A nanobody interface on a Bacteroidota plasmid stabilization protein

The surface covered by the binder was mostly helical, with neighbouring strands along one edge, and it mixed aliphatic and aromatic side chains with charged ones. It belonged to a plasmid stabilization protein from Bacteroidota, possibly a single domain of it, and the binder was a nanobody of 121 residues. All structures were computed, so every effect on binding described here is a prediction rather than a measurement.

Target sequence: MNFETSRQFDKMIFKIKDQSVKIRLKKIILRIAEAKNLNEIPNLTPIVGHPNYYRIKFGDYRVGISLEEDTIWFLYFGKRDESTYKKFP

Starting nanobody: QVQLQESGGGLVQAGGSLRLSCTYSGQIKKFYNMGWFRQAPGKERETVATILWSGDSTQYADAVKGRFTISRDNAKDTVYLEMNSLKPEDTAVYYCASRFILSVSPEYDNWGQGTQVTVSS

Structure prediction before any mutation:
Amino acid sequence: MNFETSRQFDKMIFKIKDQSVKIRLKKIILRIAEAKNLNEIPNLTPIVGHPNYYRIKFGDYRVGISLEEDTIWFLYFGKRDESTYKKFP
Amino acid sequence: QVQLQESGGGLVQAGGSLRLSCTYSGQIKKFYNMGWFRQAPGKERETVATILWSGDSTQYADAVKGRFTISRDNAKDTVYLEMNSLKPEDTAVYYCASRFILSVSPEYDNWGQGTQVTVSS
């Protein structure tokens, strides 16, 4: 399983100041890397109307990903109410 | 964690060139900043060059700027250090190191075994 990040995701995670958020997000990334399928990932839900796109929730934050063949793209990170300008999806 | 293995060290004359390679493996290897560090006998380990996980940003120690180039090729899971215009002062054990992009510590905490570079006058 390959993992990629978009430039948007990179910018979003660069801005993280809260250390507890960093720790939790690291755990989510590791969990995704260890999973045999996406059903093993807690709080992961598909996005209606967007095949192969998923959202992972933790606290007030959301991680957006897509699965393309054998590659998981990390596309979005932010609070649930801050997504209007990020275009996910 | 990623596993790191350096190669390409050796003996070279002053003014010569050498290319170090560091292979990295692991499930989330894309998410690591990488760096080259060096330690000469009796001295503290020092940063030589670092490169972000995206490959878009590099930093160099003043002593090597203009002579050394760090690069990474994620398709080959490899970080390189191209060393040109080598000086006897560059003689050291060179280490590849990684840091996860969301680590709470700014320190590189995962290290290879090192490769010896010796620059003769």

Residues were numbered sequentially along each chain, without an antibody numbering scheme. In the starting model, the binder's CDR1 loop placed Gln27 and Ile28 against target Ala33, with Ile28 also on Leu30, while Phe31 lay among target Phe3, Thr5, Ile29 and Phe74. In CDR2, Trp53 met target Asp10 and Ile13, and Asp56 paired with target Arg7. CDR3 laid Phe100, Ile101, Leu102 and Val104 across target Ile13 and the helix running through Gln19 to Lys26. Each mutant was built on, and compared with, the best design so far, called the template.

The mutant F100Y + L102F + V104T ranked far worse than the starting design. These CDR3 positions had covered the target helix, with Phe100 on Lys26, Leu102 on Lys22, Leu25 and Lys26, and Val104 on Gln19 and Ile23. The swaps brought hydroxyl groups and extra bulk to largely nonpolar contacts, but the mutant could not be placed reliably, and no single swap could be blamed.

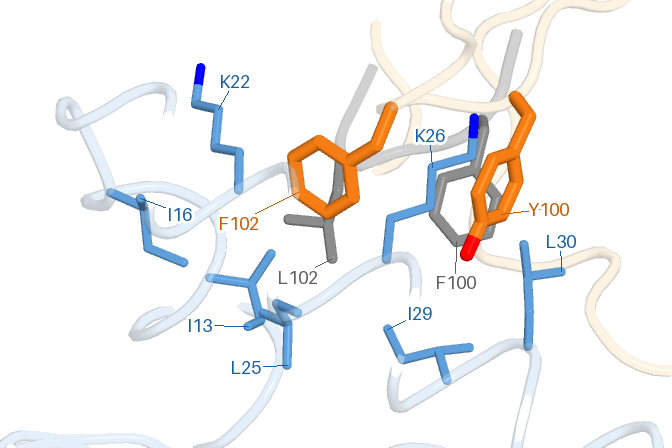
L102F and F100Y near target Ile13, Lys22, Leu25, Lys26 and Ile29, with old side chains in gray, new ones in orange and target residues in blue. The close-ups each come from a single predicted structure, whose polar contacts are dashed; the text goes by what most predictions agree on, which may be fewer bonds.

K30G + D56S + L102F also ranked far worse. Binder Lys30 had only grazed target Phe3, Glu4 and Thr5, while Asp56 had formed the salt bridge to Arg7. The binding mode became uncertain. L102F was common to both mutants so far, which suggested that a ring fitted poorly beside target Leu25, although it was never tested alone.

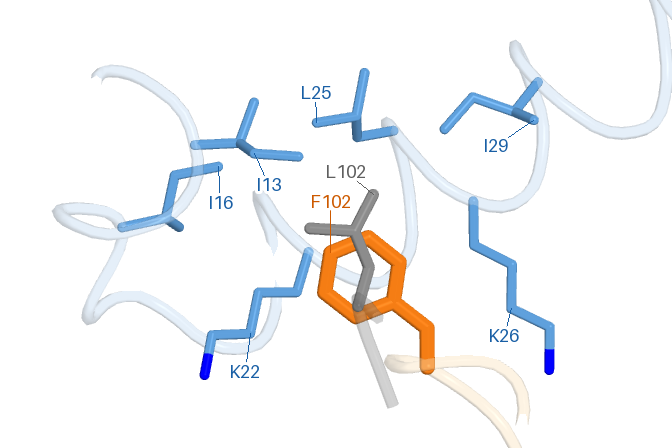
L102F beside target Ile13, Lys22, Leu25, Lys26 and Ile29.

With F31L + D56N + V104G, the design ranked worse. The swaps took the aromatic ring out of the cluster around target Phe3 and Phe74, neutralized the partner of Arg7 and removed the side chain resting on Ile23. Lost nonpolar packing was a plausible cause, but there was no dependable model of the complex to confirm it.

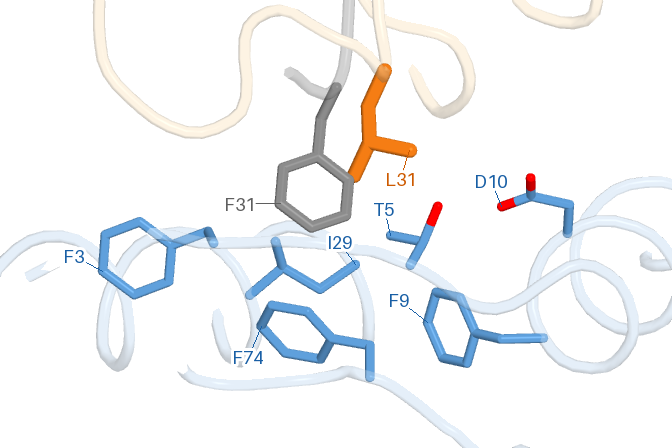
F31L among target Phe3, Thr5, Phe9, Ile29 and Phe74.

K30G + F31R + I101L ranked far worse. Arginine put a charge where binder Phe31 had occupied a mostly hydrophobic patch, which is usually costly, and leucine changed the branching of the residue that had touched target Ile13. The orientation was again unresolved, and the three effects could not be separated.

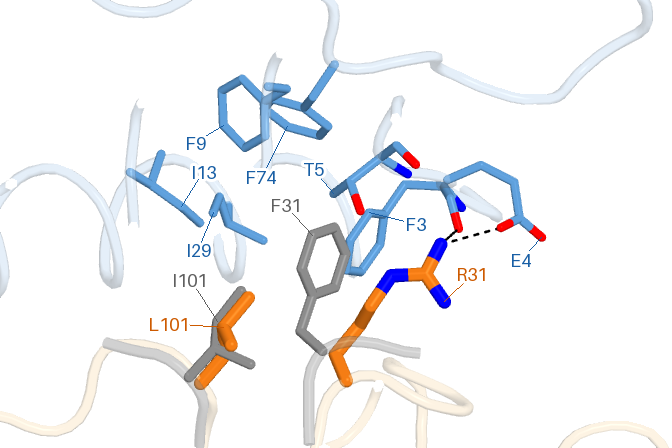
F31R and I101L with target Phe3, Thr5, Ile13, Ile29 and Phe74.

The combination D56T + F100K + S103T ranked far worse as well, leaving the starting design as the template. Lysine at binder position 100 may have been repelled by target Lys26, on which the phenylalanine had rested. However, the acidic partner of Arg7 was also gone, Ser103 at the edge of target Lys22 had been enlarged, and no trustworthy arrangement emerged.

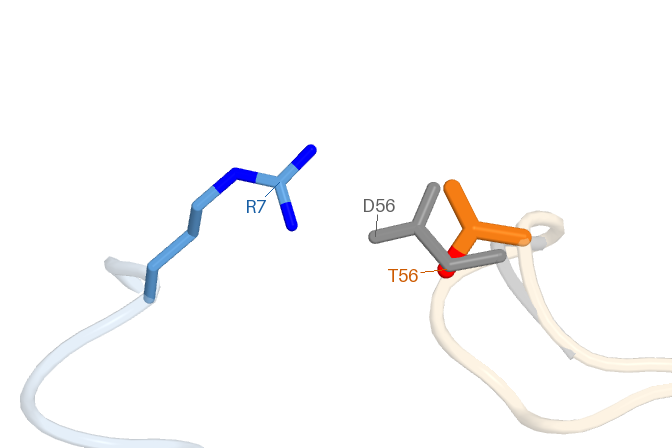
D56T near target Arg7, with the mutant laid onto the earlier design's pose.

D56G alone ranked better and became the template. Glycine gave up the salt bridge with target Arg7 and made no lasting contact of its own, while binder Ile28 took over from Phe31 against target Phe3. The contacts did not readily explain the gain, though glycine may have eased the CDR2 backbone. The salt bridge was evidently dispensable, so its loss alone was unlikely to account for the earlier setbacks.

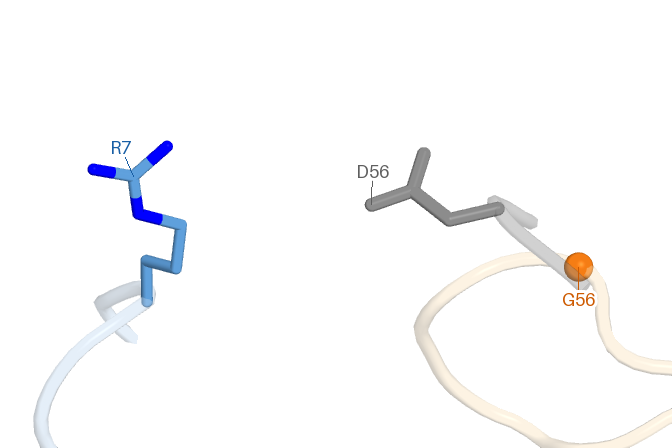
D56G and target Arg7.

L102I ranked worse than this template. Isoleucine kept the leucine's contacts with target Lys22, Leu25 and Lys26 and added Ile13, and binder Phe31 returned to target Phe3. Touching more residues therefore did not mean a better predicted fit. Together with the L102F mutants, the result hinted that the site was sensitive to side-chain shape.

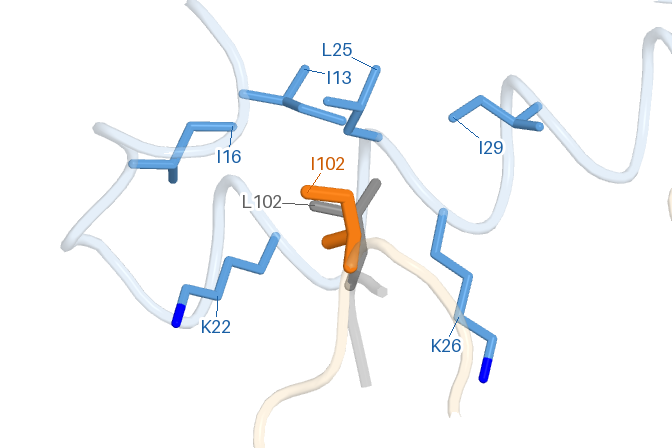
L102I against target Ile13, Lys22, Leu25 and Lys26.

For K30R + R99K + F100H, the ranking was worse. In the template, binder Lys30 had come to form a salt bridge with target Glu4, which arginine did not maintain. His100 stayed on target Lys26 but lost the phenylalanine's contact with Ile29, and position 99 had no persistent contact with either side chain. Either loss could have mattered.

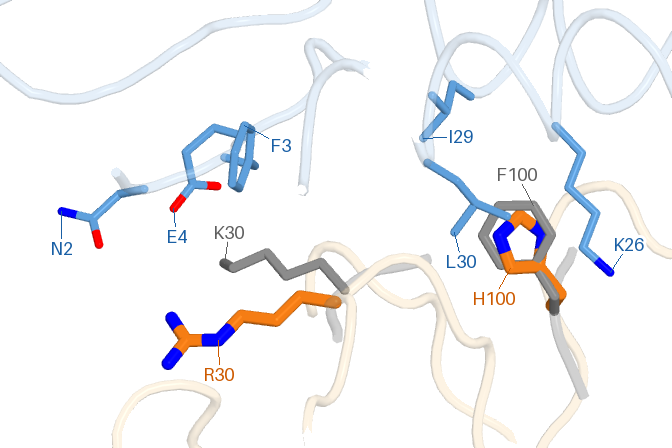
K30R and F100H near target Glu4, Lys26, Ile29 and Leu30.

V104Y ranked worse too. Valine had rested on target Gln19 and Ile23, whereas tyrosine reached only Gln19. The larger ring apparently could not reproduce the compact hydrophobic contact with Ile23.

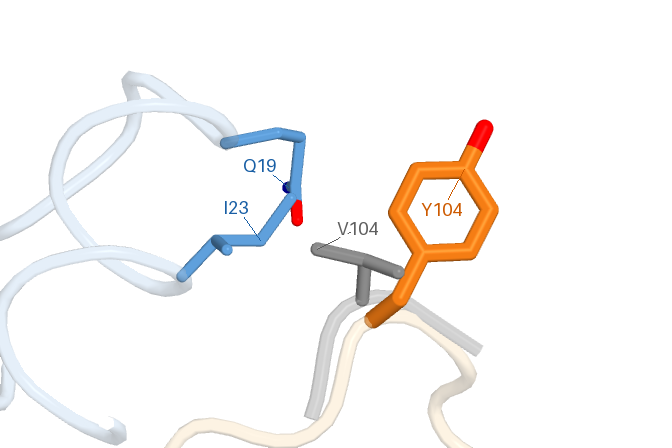
V104Y beside target Gln19 and Ile23.

The mutant K30N + W53K + S54K ranked better, and all three swaps were carried forward. Asn30 replaced the salt bridge to target Glu4 with a hydrogen bond. Trp53 had lain on target Thr5, Asp10 and Ile13, whereas Lys53 formed a salt bridge with Asp10, hydrogen-bonded to Thr5 and touched Phe14. Lys54 gave up the serine's hydrogen bond to Asp10 and also lay on Phe14. Lysine seemed suited to this region, offering a charged tip to the acid and a carbon chain to the ring. CDR1 shifted too, with Gln27 making hydrogen bonds to the backbone of target Met1 and Phe3, and Ile28 leaving Leu30 and Ala33. The gain belonged to the set as a whole.

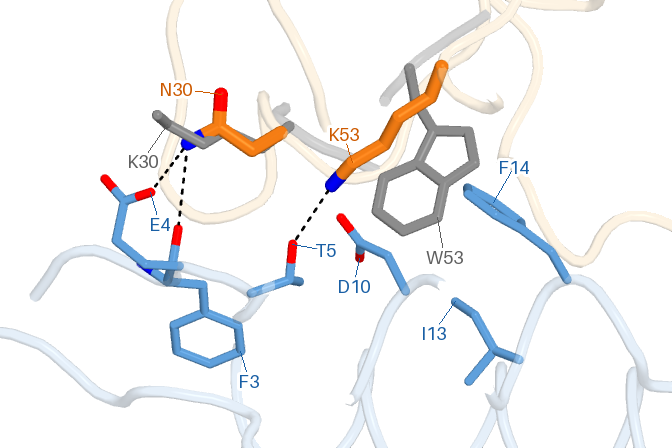
W53K and K30N with target Glu4, Thr5, Asp10, Ile13 and Phe14.

K53M ranked far worse than the new template. Methionine, similar in length but uncharged, merely rested on target Thr5, losing the hydrogen bond, the Asp10 salt bridge and the Phe14 contact. Binder Lys54 picked up hydrogen bonds to Thr5, but Gln27 lost its backbone bonds. This single swap suggested that the lysine's charged amino group was important in this setting.

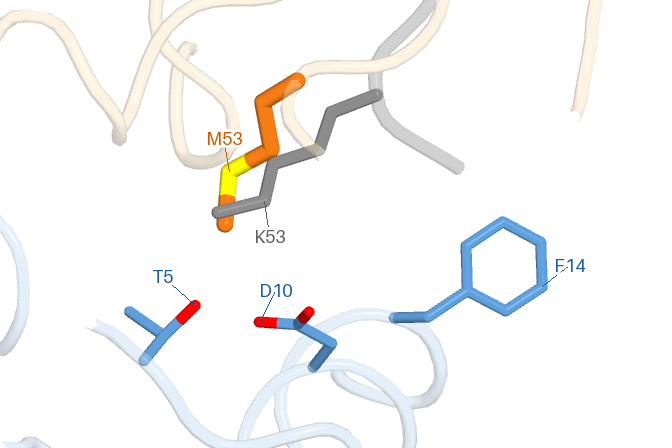
K53M near target Thr5, Asp10 and Phe14.

Q27L ranked better and was kept. Leucine surrendered the glutamine's hydrogen bonds to target Met1 and Phe3, remained on Phe3 and Ala33, and reached Glu34. Binder Ile28 regained target Leu30, Phe31 reached Glu4 and Lys54 reached Lys11, while Lys53, Phe100 and Leu102 slipped from Phe14, Ile29 and Lys26, respectively. A hydrophobic side chain between Phe3 and Ala33 was apparently worth more than the polar contacts it displaced.

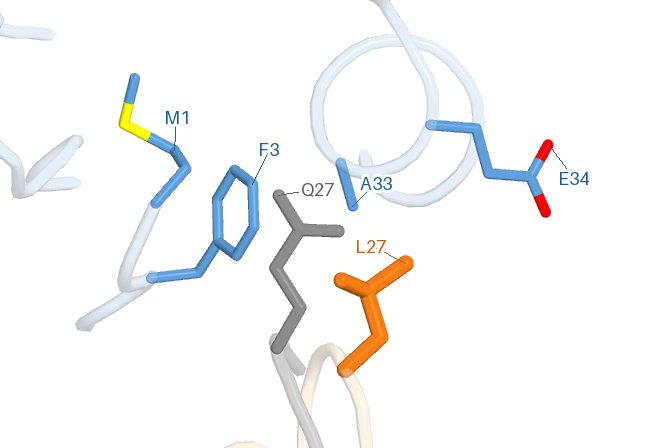
Q27L among target Met1, Phe3, Ala33 and Glu34.

With L52P, the design ranked worse. Binder Leu52 had only brushed target Phe14, and proline made no stable contact. Nearby Lys54 left target Lys11 and Phe14 and hydrogen-bonded to the backbone of Thr5 instead. Proline restricts the backbone and probably reshaped CDR2, so even a marginal contact position could matter through its neighbours.

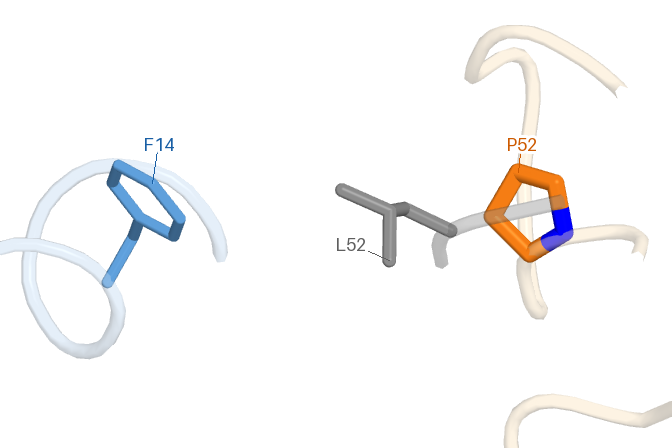
L52P and target Phe14.

F100G ranked far worse. Removing the ring that had lain on target Lys26 left the complex without a well-defined orientation. Phe100 may have supported the shape of CDR3 as well as covering the lysine's carbon chain, since glycine can do neither.

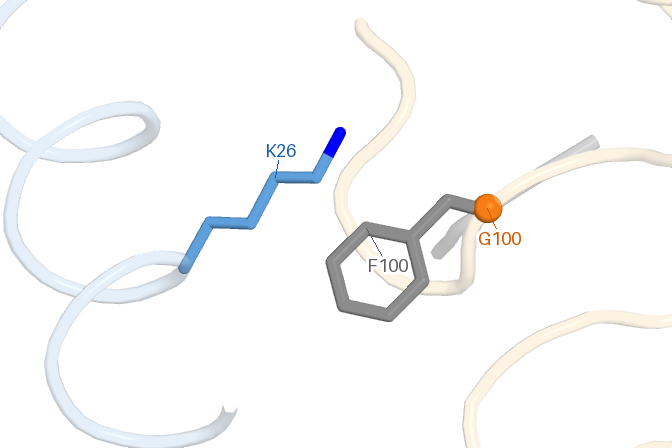
F100G and target Lys26.

F100M likewise ranked far worse. Methionine touched target Lys26 and also Ile29, but CDR1 rearranged. Binder Asn30 exchanged its hydrogen bond to target Glu4 for one to the Phe3 backbone, and Phe31 left Phe3 and Glu4 while gaining Phe9. Hydrophobicity alone thus seemed insufficient at position 100. Every replacement tried there, alone or in combination, had accompanied a worse ranking, pointing to a preference for phenylalanine itself.

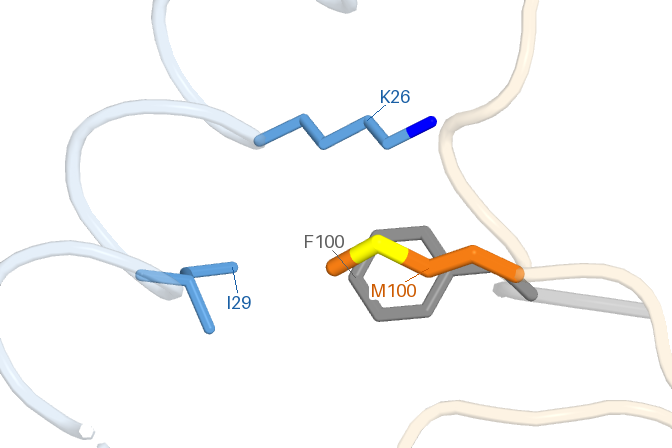
F100M against target Lys26 and Ile29.

I28L ranked better and was adopted. Isoleucine had touched target Phe3 and Leu30, and leucine extended the contact to Ile29 and Ala33. Binder Leu102 recovered target Lys26, while Leu27 left Glu34. Moving the branch one carbon farther from the backbone probably let the side chain fill this hydrophobic patch more completely.

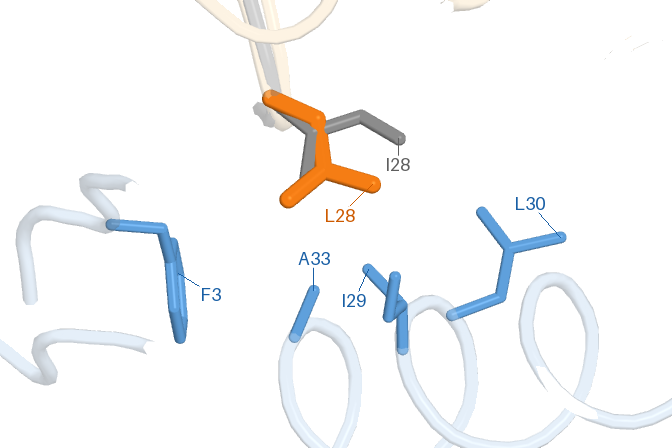
I28L among target Phe3, Ile29, Leu30 and Ala33.

The best design overall carried Q27L + I28L + K30N + W53K + S54K + D56G. It ranked far better than the starting nanobody, and its interface was predicted with confidence.

Final nanobody: QVQLQESGGGLVQAGGSLRLSCTYSGLLKNFYNMGWFRQAPGKERETVATILKKGGSTQYADAVKGRFTISRDNAKDTVYLEMNSLKPEDTAVYYCASRFILSVSPEYDNWGQGTQVTVSS

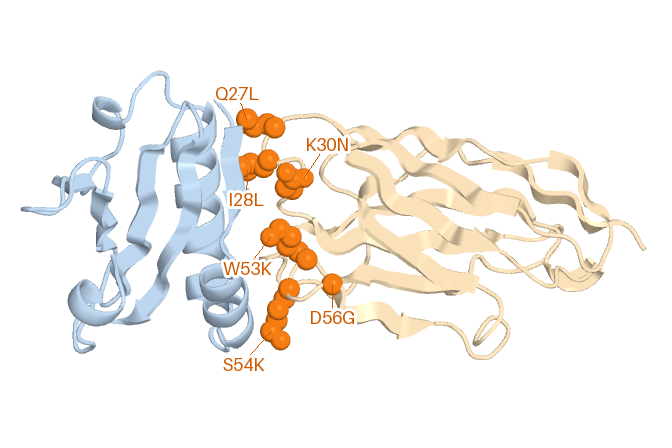
The final complex, with the target in pale blue, the binder in pale orange and the side chains that differ from the start as orange spheres.

On this target, the predictions favored hydrophobic CDR1 side chains over the patch formed by target Phe3, Ile29, Leu30, Ala33 and Phe74, with leucines at binder positions 27 and 28 beside the retained Phe31. At the polar edge, they favored a lysine at 53 for target Asp10 and Thr5, along with Asn30 facing Glu4 and Lys54 on Phe14, although the latter two were only introduced as part of a set. Glycine was preferred at 56, with no need to pair with target Arg7. In CDR3, the favored residues remained Phe100 on target Lys26, Ile101 on Ile13, Leu102 against Lys22 and Leu25, and a compact Val104 on Ile23. The predictions argued most clearly against replacing Phe100 or removing the charge of Lys53, and also against proline at 52, isoleucine at 102 and a bulky ring at 104.